Binder substitutions at the surface of an Oxalobacteraceae host attachment protein

A valine on a strand of the target, a host attachment protein from Oxalobacteraceae, presents both its backbone and its hydrophobic side chain to a 92-residue minibinder. Charged residues and loops bearing hydrophobic side chains surround it. All structures and binding outcomes described here are predictions from modeled complexes, not measurements.

Target sequence, possibly a single domain of the protein: MTTTWIVSADAGRARIFAESDPKQPYIEVEDMVSANARLRDADINTDRIGATAAGQSIHSTGGATPNKQYQPAQTPEQHDAEFFARDICNFLLKAWQEQRFQKLELVAEPKFLGVLRGQLDNQLKPLVDLELNKDYSHCNAHQLREQLQAQKTKF

Starting binder sequence: SREEEREFDELYRELIEVIRDAFERAEREGRFVRRRDLEDEAIRILRRYGAPNDFIRDFLRALQNARNYREFYRAVRDFFREEYRRRFGRRR

A model of the two together, with the target as the first chain:
Amino acid sequence: MTTTWIVSADAGRARIFAESDPKQPYIEVEDMVSANARLRDADINTDRIGATAAGQSIHSTGGATPNKQYQPAQTPEQHDAEFFARDICNFLLKAWQEQRFQKLELVAEPKFLGVLRGQLDNQLKPLVDLELNKDYSHCNAHQLREQLQAQKTKF
Amino acid sequence: SREEEREFDELYRELIEVIRDAFERAEREGRFVRRRDLEDEAIRILRRYGAPNDFIRDFLRALQNARNYREFYRAVRDFFREEYRRRFGRRR
């Protein structure tokens, strides 16, 4: 029986499901959260709860915008996405070497799918039976199956 | 009471620290955060403070769609702000 792993991801989260028997529900293998979201003082400020009731809010930084048309080689977000995709692909390669799956389906936010393919080991590329440019990373196993069935039926 | 409010704040701070420590460790070690491990640690903390099962369930539901450190932080903060208001809000 062939086990297919379905990777459902965007640049911040990757969920991996296994299907061996198409009459059975997907089994969740892993739920990965990117560690590459940079920690800044504003983002890691440990506020006390209830010390003051006033909802003050806007500490989003108002100030810093890049106002020049420069083309940097890579933005921090692109670097973080590549790093996360590498982590996912390393996990997949190790699992394949342990013979945990024989086929892959990649379902990912469009830009991240491209990043993911760029990191995928050449040994894994022939195993990819489906690539779908959709961010379904919020879907649980049942919801994902429904979305994938709908996409496949469209064609 | 003030003791209950302080204990509630301490619980919140401990949960935020767990999230921060998990993401800092994963970033330093070049690994991802496993959601199940993070949730299991949060559950241990909640149980140590005596949180009932329905509180824990509602807490985990609040986190279920978080996709990065910022979203985890905001989910915990928002959940605890609402629970604090319900338990200790002013009465008129």
């Amino acid at each position: 029986m062939t086990t297919t792993w379905i990777v459902s991801a965007d640049a911040g989260r990757a969920r991996i499901f296994a299907e061996s028997d198409p009459k059975q529900p997907y089994i969740e293998v892993e739920d990965m959260v990117s560690a590459n979201a940079r920690l800044r003082d504003a983002d890691i400020n440990t506020d006390r709860i209830g010390a003051t009731a006033a909802g003050q809010s806007i500490h989003s930084t108002g100030g810093a915008t890049p106002n020049k048309q420069y083309q940097p080689a890579q933005t921090p977000e692109q670097h973080d996405a590549e790093f996360f995709a590498r982590d996912i692909c390393n996990f997949l390669l190790k699992a394949w070497q342990e013979q945990r799956f024989q086929k892959l389906e990649l379902v990912a936010e469009p830009k991240f799918l491209g990043v993911l393919r760029g990191q995928l080991d050449n040994q894994l590329k022939p195993l990819v039976d489906l690539e779908l440019n959709k961010d379904y990373s919020h879907c649980n196993a049942h919801q994902l199956r429904e979305q994938l069935q709908a996409q496949k039926t469209k064609f | 009471s003030r003791e209950e409010e302080r204990e509630f704040d301490e619980l919140y701070r401990e949960l935020i620290e767990v999230i921060r420590d998990a993401f800092e460790r994963a970033e330093r070690e070049g690994r991802f955060v496993r959601r199940r491990d993070l949730e299991d640690e949060a559950i241990r903390i909640l149980r140590r403070y005596g949180a009932p099962n329905d509180f824990i369930r509602d807490f985990l539901r609040a986190l279920q769609n978080a996709r990065n450190y910022r979203e985890f932080y905001r989910a915990v903060r928002d959940f605890f702000r609402e629970e604090y208001r319900r338990r200790f809000g002013r009465r008129r």

Initially, binder V33 and R35 form backbone hydrogen bonds with target V33 and D31, while binder F23 and F72 rest against target V33. Each candidate alters the working design, meaning the best binder so far.

The paired D9E and R35G substitutions are predicted to enhance affinity. In helix 1, binder position 9 gives up a salt bridge with target R48 and a hydrogen bond to target I49, and only grazes target G50. In helix 2, glycine keeps the backbone bond to target D31, losing the arginine's salt bridge there but also its proximity to positively charged target R13. Relieved repulsion may help, and binder L63 and Q64 gain hydrogen bonds to target R13 and R15, but neither substitution is tested alone. Both are carried forward.

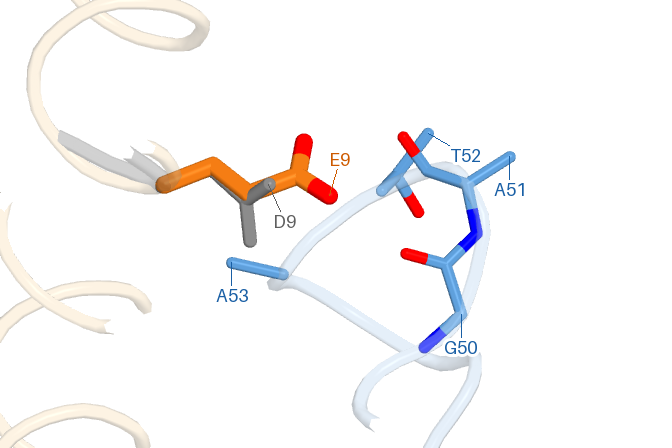
D9E is shown near target G50, A51, T52 and A53, with the old binder laid onto the new pose, the old side chain gray, the new one orange and target residues blue. The close-ups each come from a single predicted structure, whose polar contacts are dashed; the discussion ignores those that don't recur across predictions.

R34Y with F72Y, compared with the working design, is predicted to reduce affinity sharply. Binder loop residue R34 normally forms a salt bridge with target E30, and F72 in helix 4 covers target V33. The candidate cannot be placed reliably on the target, so lost charge pairing and a poorly accommodated hydroxyl remain only possible causes.

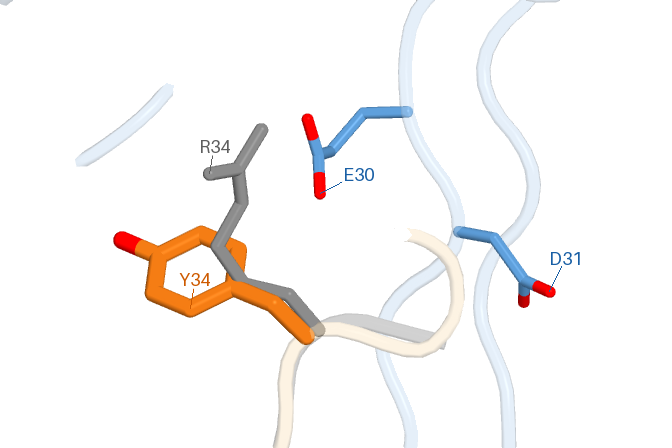
R34Y is shown beside target E30 and D31.

The candidate carrying Y12F and F32R is modeled as a much worse binder. In the working design, Y12 in helix 1 lies against target I49, and loop residue F32 against target M32 and D87. Removing the loop's ring may cost hydrophobic contact, but no dependable pose emerges and the two effects cannot be separated.

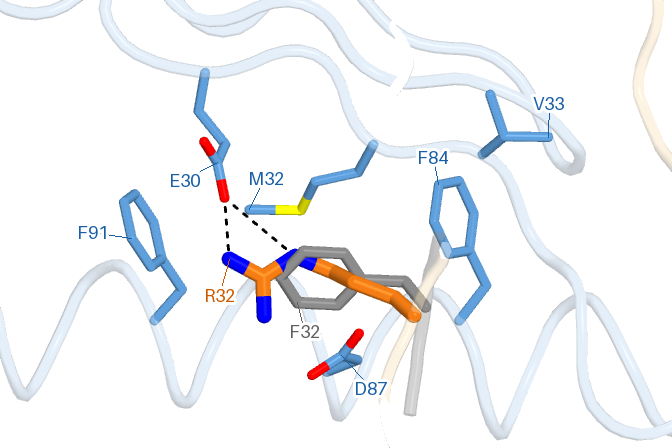
F32R is shown among target M32, F84, D87 and F91.

Introduced into the working design, F32Y tightens predicted binding. The ring still meets target M32 and D87, and its hydroxyl plausibly suits this partly acidic patch. Elsewhere, binder Y12 gains a hydrogen bond to the backbone of target D47, and binder R70 a salt bridge with target D41. F32Y is retained.

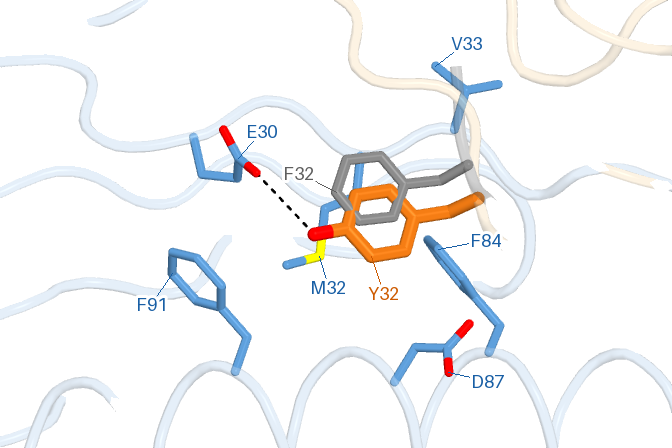
F32Y is shown with target E30, M32 and D87.

The modeled interface after R34N is plausibly about as stable as before. A hydrogen bond to target E30 replaces the salt bridge, suggesting that a neutral polar partner can serve here. Binder R36 and R70 gain polar contacts with target V29 and D43, while binder Y12 loses its bond to target D47. The working design keeps R34.

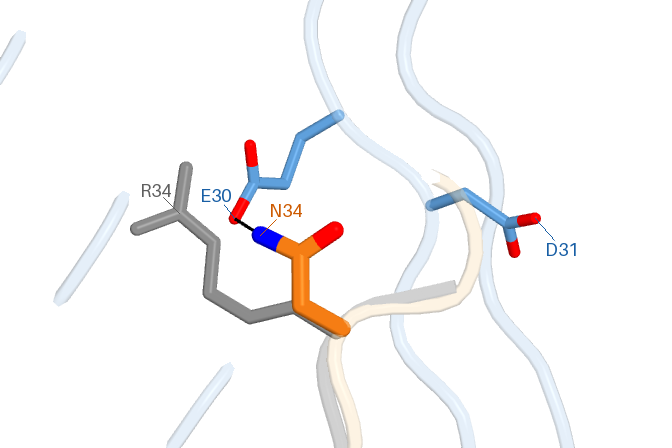
R34N is shown beside target E30 and D31.

The Y69E and Y73F substitutions together enhance computed affinity. In helix 4, binder E69 still touches target L39, and adds a hydrogen bond to that residue's backbone and a salt bridge with target R38. Binder position 73 trades hydrogen bonds with target D47 for hydrophobic contact with target L39 and I44, and binder Y12 and R77 also lose contacts with D47. The pair appears to match the charged and nonpolar parts of this surface, and both enter the working design.

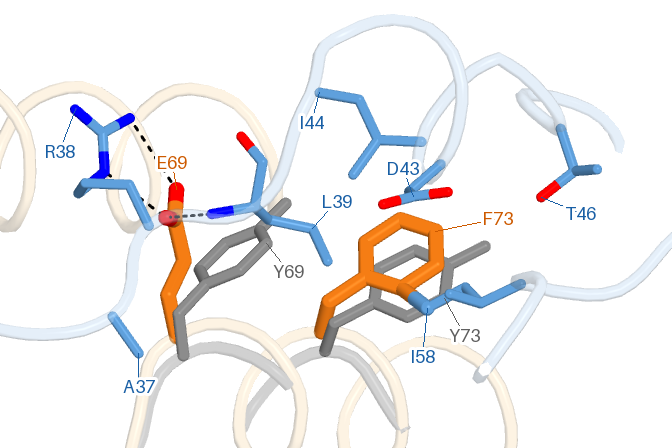
Y69E and Y73F are shown with target R38, L39 and I44.

A26G with F73D is predicted to reduce affinity greatly relative to the working design. Binder position 26 only brushes target A35 in either form, although glycine may destabilize helix 1. Aspartate at 73 loses nearly all of the ring's contact with target L39 and I44, and binder E69 no longer rests on L39. A charge probably suits this hydrophobic patch poorly, but either substitution could contribute.

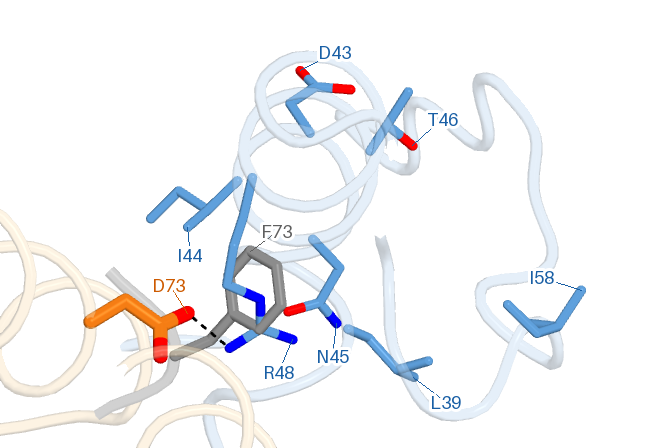
F73D is shown near target L39, D43 and I44.

The R34L candidate is expected to bind far worse than the working design. Leucine can offer target E30 neither a salt bridge nor a side-chain hydrogen bond, and the binder's placement becomes uncertain. Since asparagine is tolerated, the likely requirement is polar contact rather than positive charge itself.

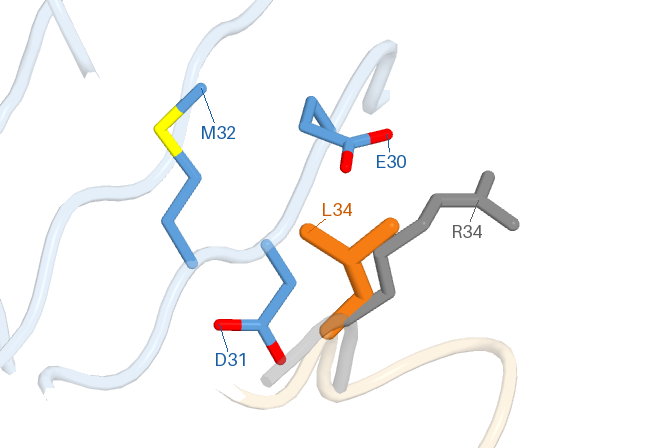
R34L is shown near target E30, D31 and M32, with the candidate laid onto the earlier design's pose.

Made in the working design, the Y32F reversion markedly loosens predicted binding. The ring keeps its contact with target M32 and D87 but loses a hydrogen bond that Y32 makes to target E30 in the current model. The binder also shifts, bringing its R13 near like-charged target R48 and drawing its E69 off target L39. The hydroxyl may therefore help position the loop.

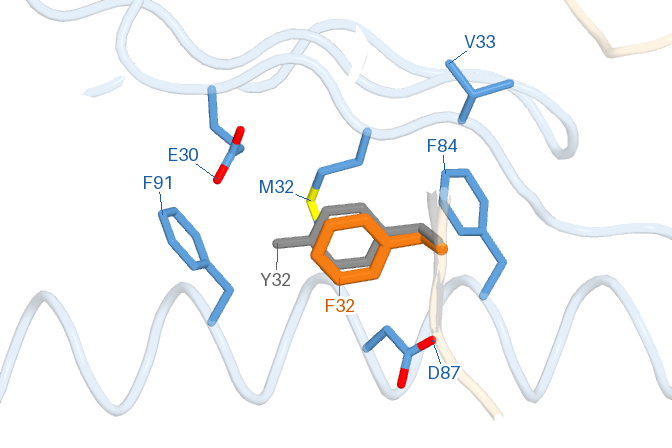
Y32F is shown with target E30, M32 and D87.

After Y32F and E69Y together, the modeled interface is plausibly far less stable. The hydrogen bond to target E30 is again absent. Binder Y69 lies against target L39 and I44 but lacks the glutamate's bonds to target R38 and the L39 backbone. Because Y32F alone brings a large predicted loss, the cost of E69Y is unresolved.

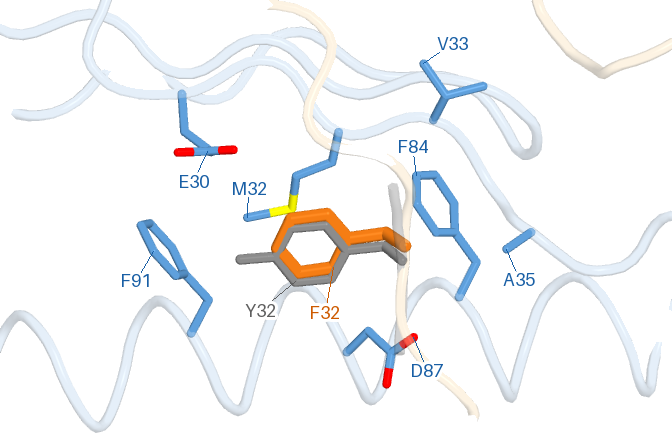
Y32F is shown among target E30, M32, A35 and D87.

The R13M substitution is essentially neutral for predicted affinity. Neither side chain at this helix 1 position of the binder makes persistent contact with the target, which fits the outcome. It is not adopted.

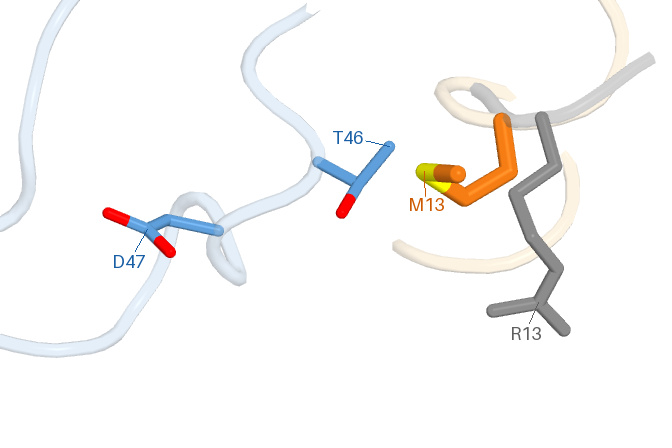
R13M is shown near target T46 and D47.

F72A with F73M, compared with the working design, is predicted to reduce affinity severely. These substitutions strip helix 4 of the rings that cover target V33, L39 and I44. Lost hydrophobic bulk is a reasonable explanation, but the candidate has no reliable pose, and neither substitution can be blamed individually.

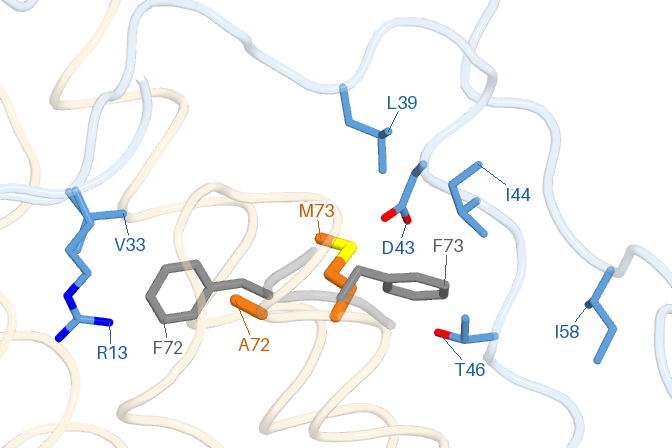
F72A and F73M are shown with target V33, L39 and I44.

The candidate with E9G and R70K is modeled as about as good a binder as the working design. Binder position 9 merely skims target I49 before and after. In helix 4, lysine preserves the positive charge and the contact with target L39, and also reaches target I58 without evident benefit. Neither substitution is kept.

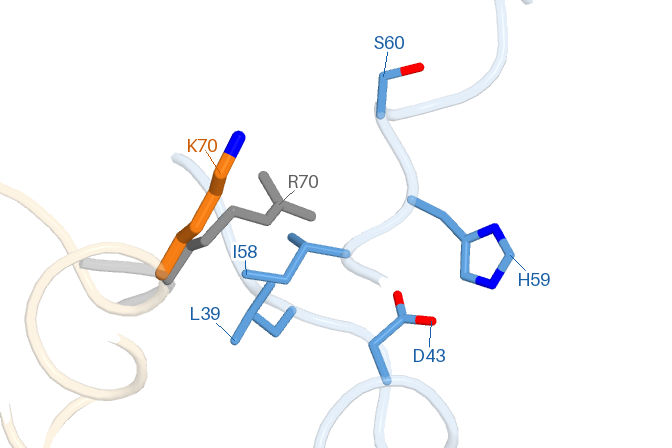
R70K is shown near target L39, D43 and I58.

Placed in the working design, Y84R roughly preserves predicted binding. This helix 4 position loses its contact with target I49 and G50, which suggests that the contact is dispensable. The working design retains Y84.

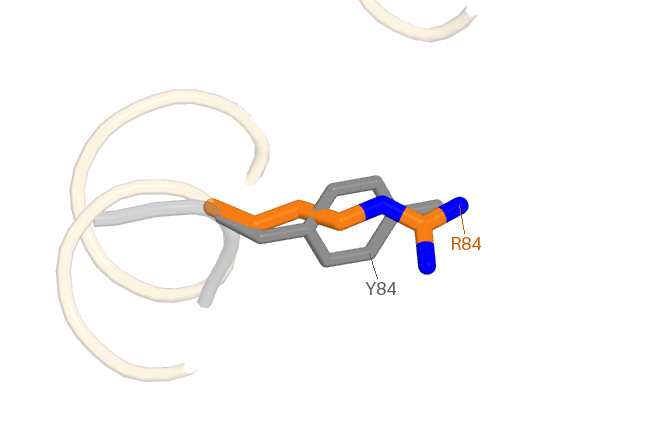
Y84R is shown with the old binder laid onto the new pose and no target residue close enough to draw.

The modeled interface after N65M and R74M is plausibly more stable. Binder loop position 65 rests against target H138 with either side chain, and position 74 in helix 4 has no lasting target contact in either form. Methionine may fit the histidine ring better, but the contacts do not explain the gain. Both substitutions are carried forward.

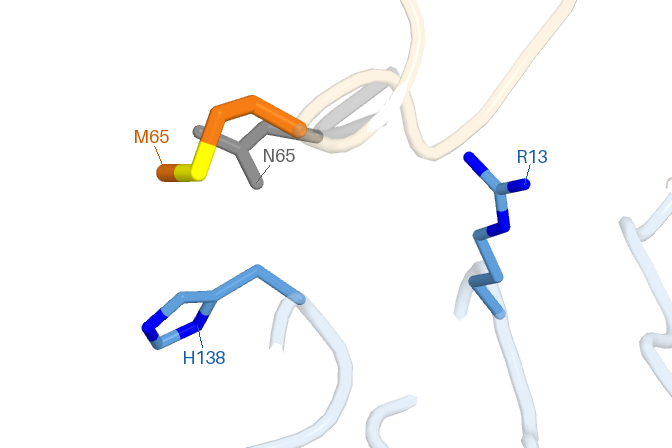
N65M is shown beside target R13 and H138.

The F23W and N68T substitutions together strongly reduce computed affinity. In helix 1, tryptophan meets target V33, A35 and R38 just as phenylalanine does, while binder loop position 68 loses faint contact with target V33 and S34. These small changes leave the loss unexplained, although crowding by the larger ring or an altered loop shape is possible.

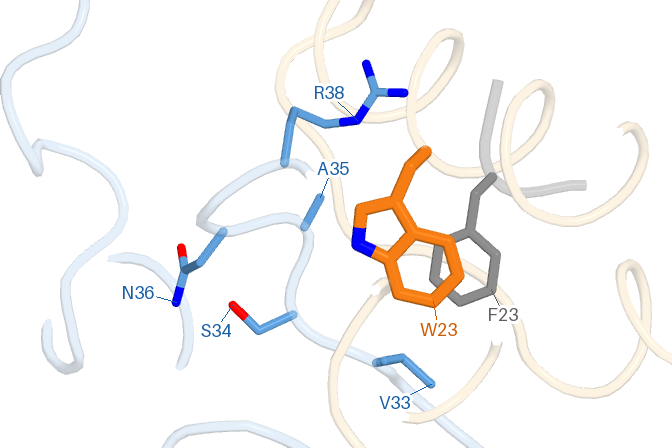
F23W is shown with target V33, A35 and R38.

The best design overall combines D9E, F32Y, R35G, N65M, Y69E, Y73F and R74M. It is predicted to bind far better than the starting binder, with a confidently modeled interface.

Final binder sequence: SREEEREFEELYRELIEVIRDAFERAEREGRYVRGRDLEDEAIRILRRYGAPNDFIRDFLRALQMARNEREFFMAVRDFFREEYRRRFGRRR

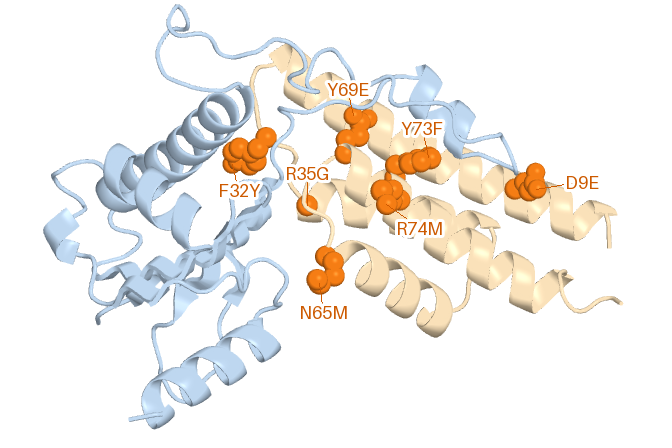
The whole final complex is shown with the target pale blue, the binder pale orange and side chains that differ from the start as orange spheres.

The predictions favor a binder whose backbone at positions 33 and 35 pairs with target V33 and D31. Alongside, the clearest preferences are for tyrosine at binder position 32, against target M32 and D87, and a hydrogen bond donor such as arginine or asparagine at 34, facing target E30. Evidence from paired substitutions supports phenylalanines at binder positions 23 and 72 around target V33, phenylalanine at 73 on target L39 and I44, and glutamate at 69 beside target R38. Glycine at binder position 35 and methionine at 65 have similarly shared support, whereas binder positions 9, 13, 70 and 84 tolerate the changes tried.

The predictions disfavor leucine at binder position 34 and removal of the hydroxyl at 32. Less certainly, they also argue against resizing the interface phenylalanines or placing a charge at binder position 73, against the target's hydrophobic patch.